# Nanobody replacements against a halobacterial cupin

Target, a cupin from Halobacteria: MGYDTVAKTDPESVIDEEWGGMWFLKDELGTEELGISVLELEPDGKGLEHDETDSGQEEVYYVVAGTVDIELDDADETVTLGTDDAIRLDAGETRQIHNRSDERAKLVLVGAPL

Starting nanobody, numbered sequentially: QVQLVETGGGLVQPGGSLRLSCTASGFTLKFFDTRWVRQAPGKGLEWLSGIEALDGATTYADSVKGRFTISRDNAKNTLYLQMNSLQPDDTAVYFCAADAASEYMVFRSDDDGEYWGQGTQVTVSS

The two are predicted to dock like this:
């Protein structure tokens, strides 16, 4: 039996924090079945367009604060998520996240299986 | 704010060695796919060597395999190219470049996550 904890600030952000940040929590927690991360985006910030075909992971994005747009290129759709909204993405769904609002956005991202 | 700066170029005799450095600022180099590219006078760009982001896998063009060694020092946020057995055909401007490797990286809307240095001149004089 056991447990592990992490604060978001324990791992290093993988990017310059001027436009947001991305903190991977998996290694500090020692998770074996799922990945969990925090993503923050300043206004006018964006992520890269991508899918998870190589990993095979199903992903969920959950909005903790703010509002984001998720562009789904294959479907030619944009989904707007506000606070406490979530989206589930199949591994093959091409997605790109944007913060087109005037507030910093914060999300929790979960992907499985590892 | 985001910058790559190459240093270590210069004049060297055939058979000599040089070590190029490329220091990144404004971003963390280990999360990018990184590479060295050169442009000889009157020629196009030639890819030489690369390091994949987190796993550190290295690759080399056949033209430099065995003579050049790419490496990265994450603590110094610096990419290196050790060049041995230099020949006049190696005369070129050498560039480092970095491309975002993680889909989770965040950028300003007008930033595509591809960065280039200004280049450093290497001249091999017979």
């Amino acid at each position: 039996m056991g447990y592990d904890t992490v604060a978001k600030t324990d791992p290093e952000s993988v990017i310059d924090e001027e436009w947001g940040g991305m903190w991977f929590l998996k290694d500090e927690l020692g998770t074996e079945e799922l990945g969990i991360s925090v993503l923050e985006l300043e206004p006018d910030g964006k992520g890269l367009e991508h899918d998870e075909t190589d990993s095979g992971q199903e992903e969920v994005y959950y909005v903790v604060a703010g509002t984001v747009d998720i562009e789904l290129d294959d479907a030619d759709e944009t989904v707007t998520l506000g606070t406490d909204d979530a989206i589930r993405l199949d591994a093959g769904e091409t997605r790109q996240i944007h913060n087109r609002s005037d507030e910093r956005a914060k999300l929790v991202l979960v992907g499985a299986p590892l | 704010q985001v910058q790559l700066v190459e240093t270590g170029g210069g004049l060297v005799q055939p058979g000599g060695s040089l070590r190029l450095s490329c220091t990144a600022s404004g971003f963390t180099l280990k999360f990018f796919d990184t590479r060295w590219v050169r442009q000889a006078p009157g020629k196009g760009l030639e890819w030489l060597s690369g390091i994949e982001a987190l796993d550190g896998a290295t690759t080399y063009a056949d033209s430099v395999k065995g003579r050049f060694t790419i490496s990265r020092d994450n603590a110094k946020n610096t990419l290196y190219l050790q060049m041995n057995s230099l020949q006049p055909d190696d005369t070129a401007v050498y560039f480092c470049a970095a491309d975002a490797a993680s889909e989770y990286m965040v950028f300003r809307s007008d930033d595509d996550g591809e960065y280039w240095g200004q280049g450093t001149q290497v001249t091999v004089s017979s």

All structures and binding outcomes here come from computation, and none is measured.

## Mutant 1

Flagging phenylalanine 32 to tyrosine and glutamate 103 to lysine: predicted binding is far tighter than for the starting design, which has no reliable placement on the target. Lys103, in the binder's CDR3 loop, rests against target His50 and forms a salt bridge with Glu52, where the old glutamate would presumably be repelled. Binder Tyr32, in CDR1, only grazes target Asp16. The charge reversal is a plausible cause, though it is not isolated. This mutant becomes the reference.

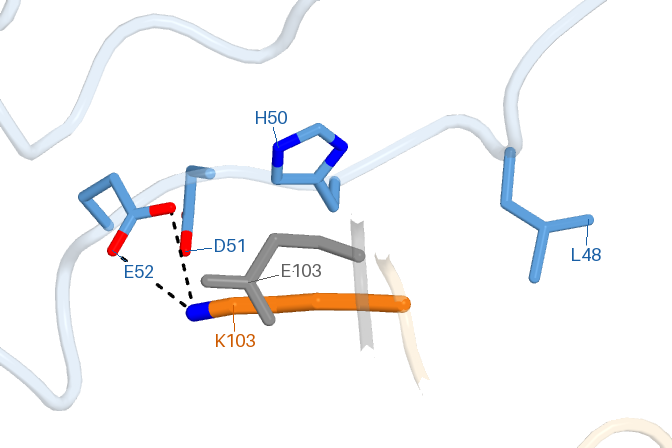
Glutamate 103 (gray) to lysine (orange), with target Leu48, His50, Asp51 and Glu52 in blue. Here and below, any dashes link polar atoms that lie close in one sampled model; the text follows the consensus of the predictions, so the two can differ.

## Mutant 2

As a result of changing phenylalanine 31 to histidine, predicted affinity falls. In CDR1, Phe31 lies against target Val14, Ile15 and Asp16, whereas the more polar histidine just brushes Val14 and Asp16, probably covering this partly hydrophobic patch less well. Binder Met105 also loses its backbone hydrogen bond to target Leu48, and binder Val106 its contact with Gly45.

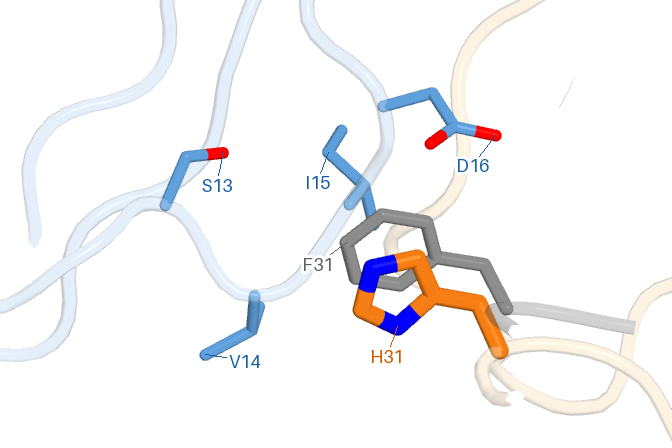
Phenylalanine 31 to histidine, beside target Val14, Ile15 and Asp16.

## Mutant 3

With alanine 53 to glycine and leucine 54 to threonine in place, the binder is predicted to outperform the reference. Neither CDR2 position has a lasting target contact before or after, so the effect is probably indirect. In CDR3, Lys103 gains a hydrogen bond to the target's Asp51 backbone, Tyr104 gains one to target Glu52, and Met105 now meets target Asp16. Both replacements are kept.

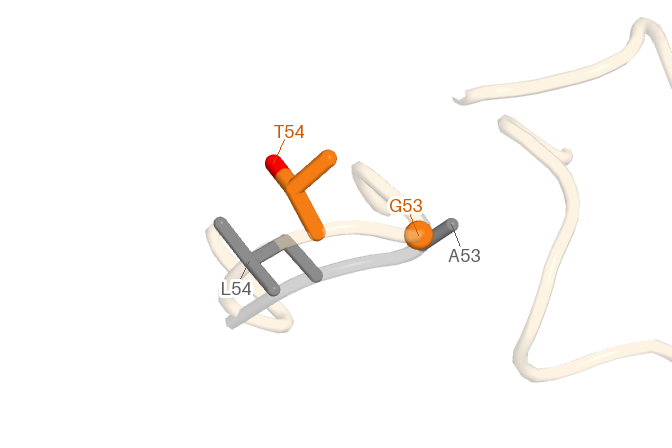
Alanine 53 to glycine and leucine 54 to threonine, with no target residue near enough to draw.

## Mutant 4

Flagging lysine 103 to tyrosine, phenylalanine 107 to valine and arginine 108 to asparagine: predicted binding is far looser, with no dependable complex. In the reference, binder Lys103 pairs with target Glu52 and Asp54, while binder Phe107 and Arg108 lean on target Leu48 and Trp19 respectively. Removing two positive charges near an acidic surface may be responsible.

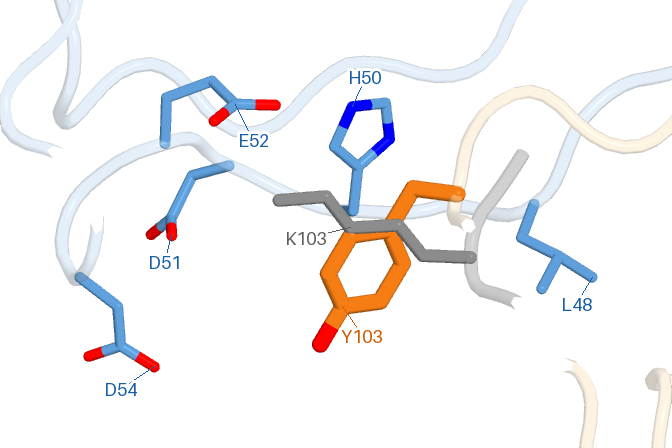
Lysine 103 to tyrosine, near target His50, Glu52 and Asp54.

## Mutant 5

As a result of changing methionine 105 to glutamate, valine 106 to aspartate and serine 109 to glutamine, computed affinity drops sharply, and the binder's position becomes uncertain. Its Met105 and Val106 ordinarily cover target Ile15, with Val106 also reaching Trp19 and Leu41. Burying carboxylates there is likely costly, and glutamine may not reproduce the serine's hydrogen bond to target Asp44.

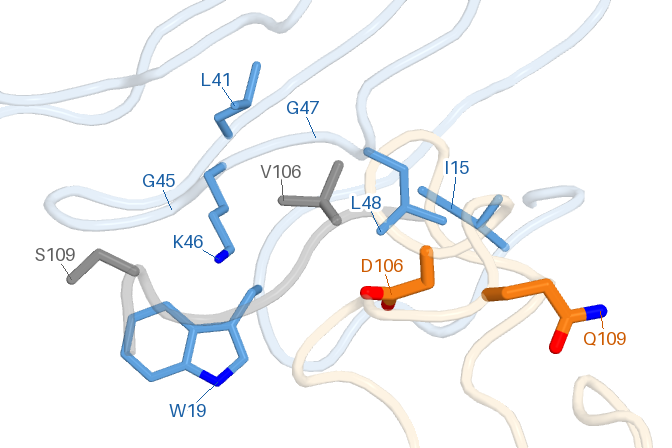
Valine 106 to aspartate and serine 109 to glutamine, laid onto the reference pose near target Ile15, Trp19 and Lys46.

## Mutant 6

With lysine 103 to alanine in place, the binder is expected to underperform the reference by a wide margin, and no convincing bound arrangement emerges. A methyl group cannot replace the lysine's packing against target His50, its hydrogen bond to Asp51 or its salt bridges with Glu52 and Asp54. This single replacement suggests that the long, positive side chain is an anchor.

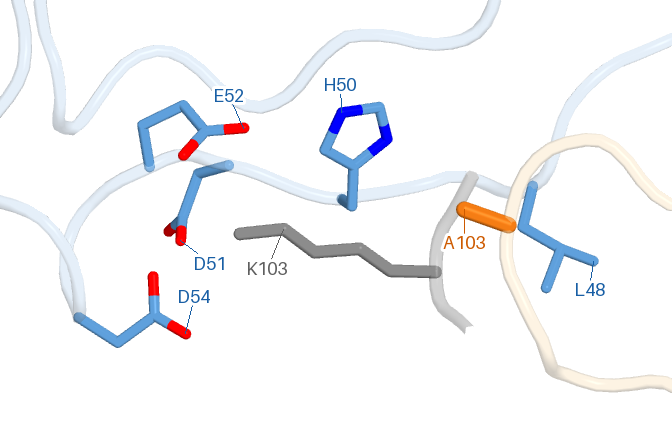
Lysine 103 to alanine, laid onto the reference pose beside target His50, Glu52 and Asp54.

## Mutant 7

Flagging threonine 34 to methionine, lysine 103 to proline and phenylalanine 107 to glycine: modelled binding is much looser, without a trustworthy placement. Binder Thr34 has no regular target contact. Proline removes the lysine's salt bridges, and glycine may slacken the backbone that hydrogen bonds to target Lys46. Losing the lysine could be enough by itself.

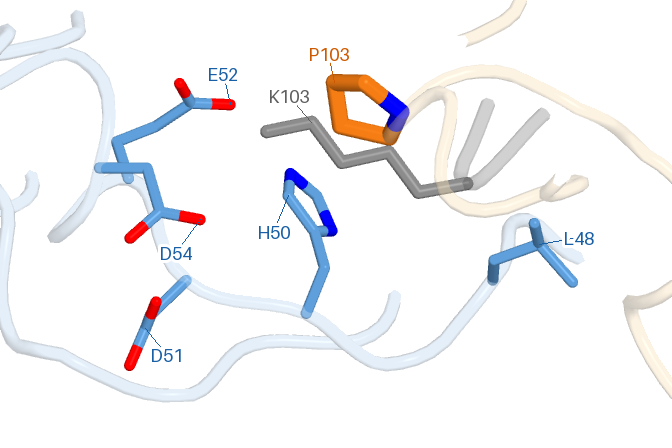
Lysine 103 to proline, with target His50, Asp51 and Glu52.

## Mutant 8

As a result of changing lysine 103 to tyrosine, valine 106 to proline and arginine 108 to asparagine, much predicted affinity is lost, along with any clear binding mode. The lysine's charge is gone again, and both binder residues that lie against target Trp19 are altered. Proline could also distort a stretch of CDR3 that pairs with the target backbone.

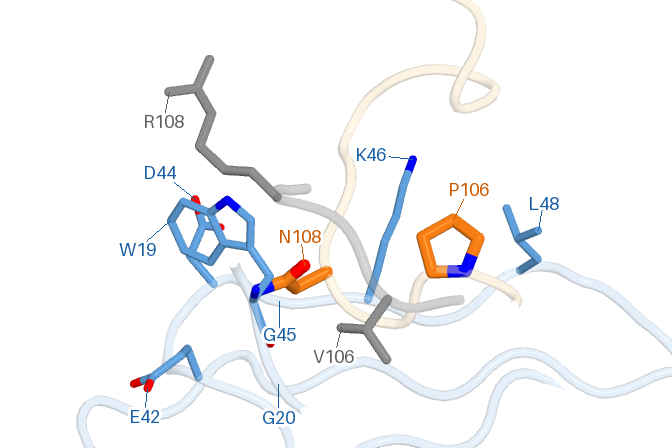
Valine 106 to proline and arginine 108 to asparagine, laid onto the reference pose near target Trp19, Gly45 and Lys46.

## Mutant 9

With tyrosine 104 to phenylalanine and methionine 105 to histidine in place, the binder is predicted to fall far below the reference and cannot be placed reliably. Its Tyr104 sits against target Met22 and Phe24 and hydrogen bonds to Glu52. Phenylalanine keeps the ring but lacks the hydroxyl, while histidine may fit target Ile15 less well than flexible, nonpolar methionine. Either could account for the loss.

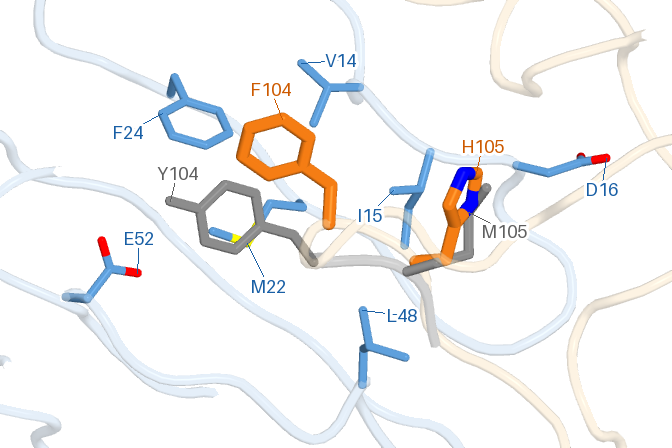
Tyrosine 104 to phenylalanine and methionine 105 to histidine, among target Ile15, Met22, Phe24 and Glu52.

## Mutant 10

Flagging glycine 26 to asparagine and threonine 28 to histidine: predicted binding is about level with the reference. In CDR1, position 26 still only skims target Glu18. Binder His28 keeps the backbone hydrogen bond to target Asp16 and adds packing and a side-chain bond there. These bring no evident benefit, and neither replacement is kept.

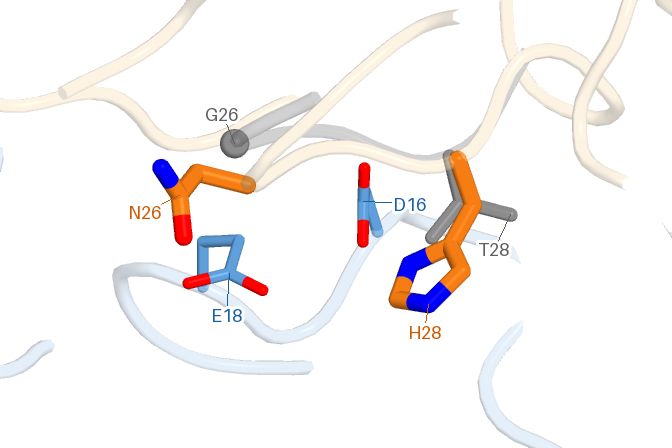
Glycine 26 to asparagine and threonine 28 to histidine, beside target Asp16 and Glu18.

## Mutant 11

As a result of changing phenylalanine 27 to tryptophan and phenylalanine 107 to valine, computed affinity is neither gained nor lost. Either ring at binder position 27 scarcely reaches target Asp16. Binder Val107 retains the backbone bond to target Lys46 and rests on that residue instead of Leu48. Binder Met105 picks up Leu48, but Lys103 loses its bond to target Asp51. The reference stands.

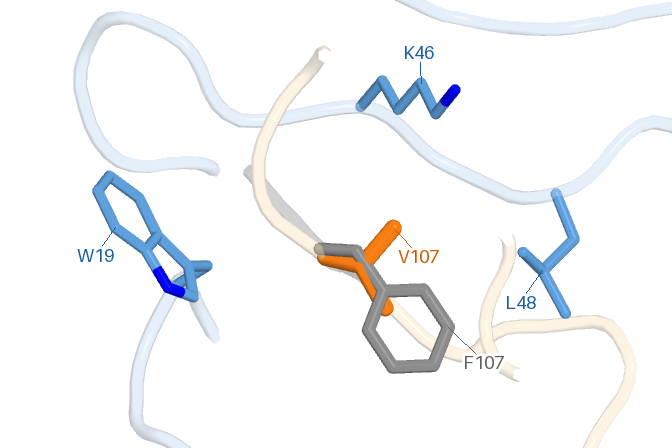
Phenylalanine 107 to valine, with target Trp19, Lys46 and Leu48.

## Mutant 12

With tyrosine 104 to leucine, valine 106 to tyrosine and aspartate 111 to tyrosine in place, the binder greatly underperforms in the prediction, which settles on no firm complex. Leucine cannot hydrogen bond to target Glu52, and tyrosine may overfill the valine's site among target Ile15, Trp19 and Leu41. Binder Asp111 bonds to target Lys46 through its backbone, so that replacement is harder to interpret.

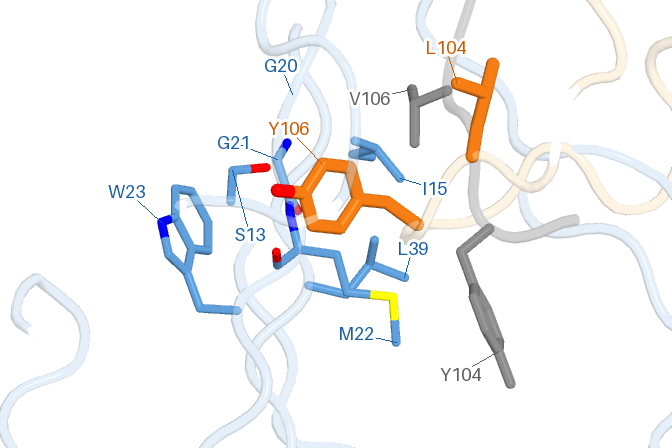
Tyrosine 104 to leucine and valine 106 to tyrosine, laid onto the reference pose near target Ile15, Met22 and Leu39.

## Mutant 13

Flagging phenylalanine 107 to valine alone: predicted binding is tighter than the reference. The backbone bond to target Lys46 persists, and side-chain packing moves from Leu48 to Lys46, while binder Met105 gains contact with Leu48. Valine's preference for extended backbones may suit this strand-like pairing. It is carried forward, and its result suggests that tryptophan 27 offsets the benefit in mutant 11.

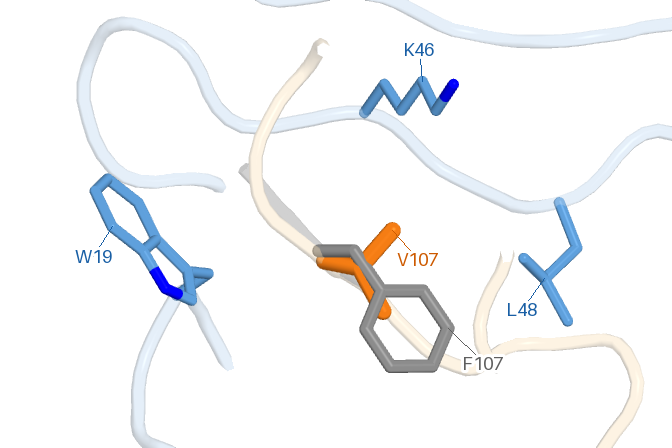
Phenylalanine 107 to valine, beside target Trp19, Lys46 and Leu48.

## Mutant 14

As a result of changing phenylalanine 31 to leucine, predicted affinity falls steeply. Leucine still contacts target Val14, Ile15 and Asp16, although binder Met105 loses its packing against Asp16. The contacts do not explain so large a drop. A flat, nonpolar ring may matter, since leucine and histidine each offer only half of that combination.

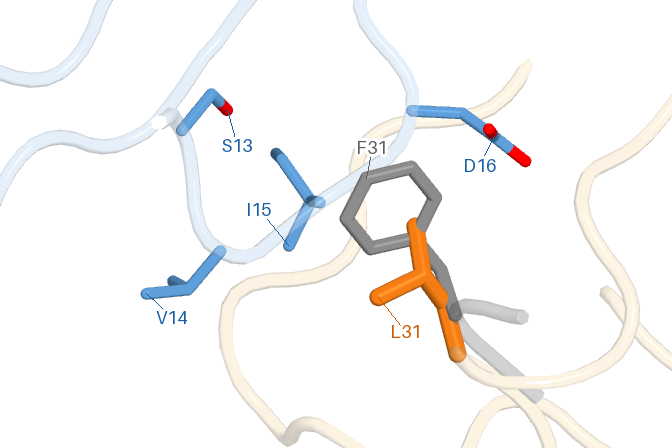
Phenylalanine 31 to leucine, against target Val14, Ile15 and Asp16.

## Mutant 15

With leucine 29 to phenylalanine and serine 102 to asparagine in place, the binder is expected to match the reference. Position 29 stays off the interface, while Asn102 settles against target Ile15, which the serine only brushes. Binder Tyr104 gains contacts with target Glu59 and Leu109, and binder Thr28 trades its backbone bond to target Asp16 for packing. Neither replacement is retained.

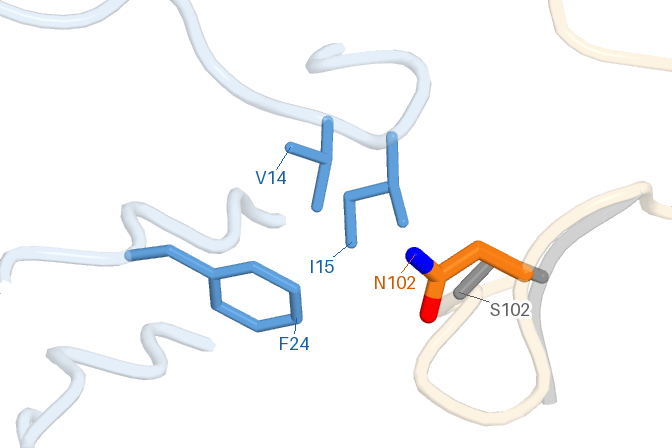
Serine 102 to asparagine, near target Val14, Ile15 and Phe24.

## Mutant 16

Flagging phenylalanine 31 to tyrosine, tyrosine 104 to phenylalanine and valine 107 to aspartate: modelled binding is far looser, with no credible bound position. A hydroxyl is added near target Val14 and Ile15, and the one serving target Glu52 is removed. Aspartate might attract target Lys46, but it suits strand pairing less than valine does. These effects cannot be separated.

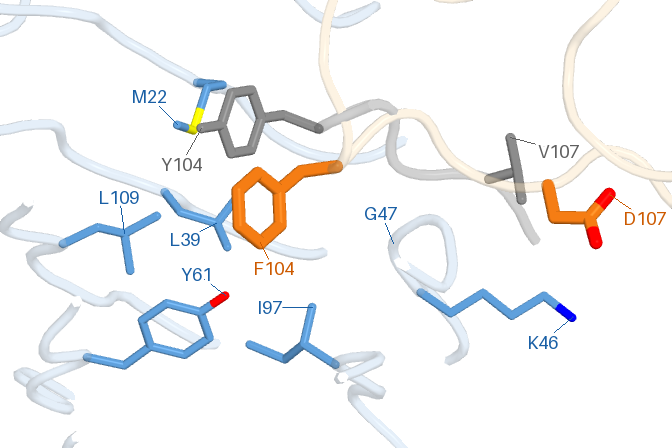
Tyrosine 104 to phenylalanine and valine 107 to aspartate, with target Met22, Leu39 and Lys46.

## Mutant 17

As a result of changing glycine 26 to proline and tyrosine 104 to phenylalanine, computed affinity is greatly reduced and the complex is poorly defined. Binder Gly26 hardly meets target Glu18, though proline could reshape CDR1. Every mutant lacking the Tyr104 hydroxyl fares badly, which points to its bond with target Glu52, but each also carries other replacements.

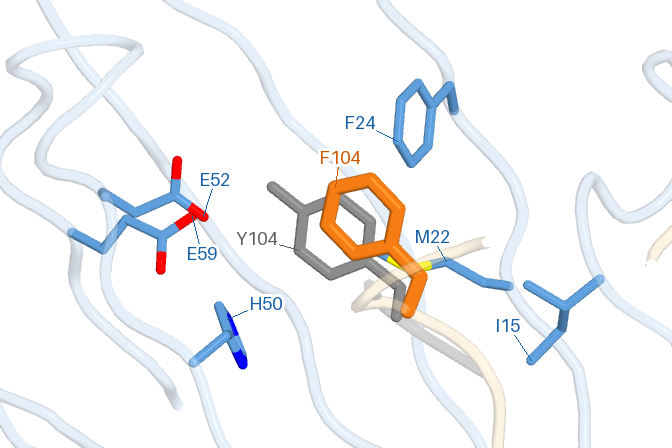
Tyrosine 104 to phenylalanine, among target Met22, Phe24, His50 and Glu52.

## Mutant 18

With methionine 105 to phenylalanine, valine 106 to phenylalanine and serine 109 to lysine in place, the binder is predicted to trail far behind the reference and has no secure placement. The rings probably crowd the surface around target Ile15, Trp19 and Leu48. Lysine complements target Asp44 in charge, but may be too long to mimic the serine's close hydrogen bonding.

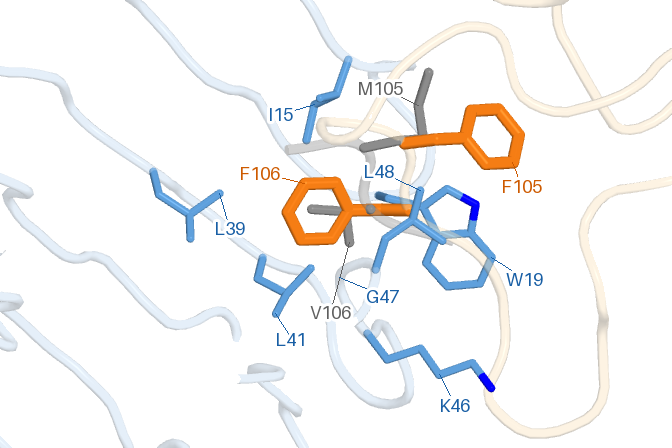
Methionine 105 and valine 106 each to phenylalanine, near target Ile15, Trp19, Leu41 and Leu48.

## Mutant 19

Flagging threonine 34 to methionine, alanine 100 to proline and glutamate 114 to asparagine: predicted binding is tighter than the reference. In CDR3, Pro100 presses on target Leu48, which alanine only grazes, and it may stiffen the loop. Binder positions 34 and 114 have no persistent target contact either way, though shedding a negative charge could help against an acidic protein. None is tested alone, and all three are kept.

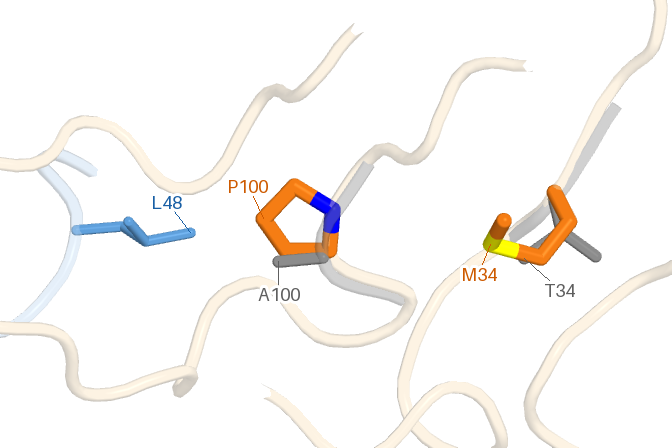
Alanine 100 to proline and threonine 34 to methionine, with target Leu48.

## What the target wants

The best design combines mutants 1, 3, 13 and 19 and is predicted to bind far better than the start: QVQLVETGGGLVQPGGSLRLSCTASGFTLKFYDMRWVRQAPGKGLEWLSGIEGTDGATTYADSVKGRFTISRDNAKNTLYLQMNSLQPDDTAVYFCAADPASKYMVVRSDDDGNYWGQGTQVTVSS

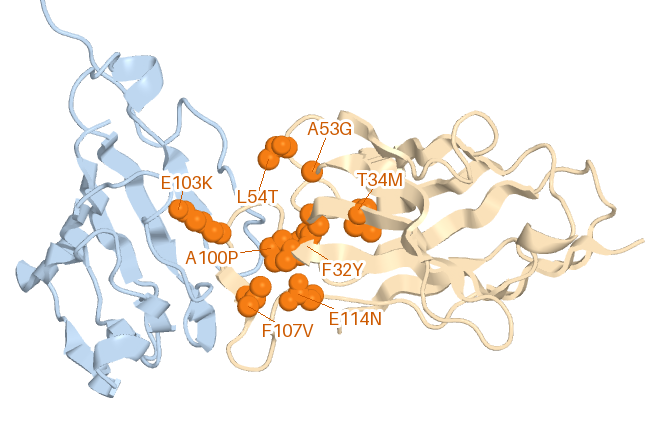
The final complex, with the target pale blue, the binder pale orange and side chains that differ from the start as orange spheres.

The predictions favor a binder whose CDR3 runs along the target backbone, with positions 105, 107 and 109 hydrogen bonding to target Leu48, Lys46 and Asp44. They favor lysine at 103 for the acidic patch around Glu52, and valine over phenylalanine at 107. In CDR1, they prefer phenylalanine at 31 against target Val14 to Asp16. Single replacements support these three side-chain choices.

Combined replacements suggest keeping tyrosine at 104 for both ring and hydroxyl, flexible methionine at 105, compact valine at 106, arginine at 108 against target Trp19, and small, polar serine at 109. Proline at 100 appears to suit target Leu48.

The predictions disfavor removing Lys103 or Phe31 and, less certainly, putting charges or bulky rings at 105 and 106. Extra contacts at binder positions 28 and 102 come with no predicted gain.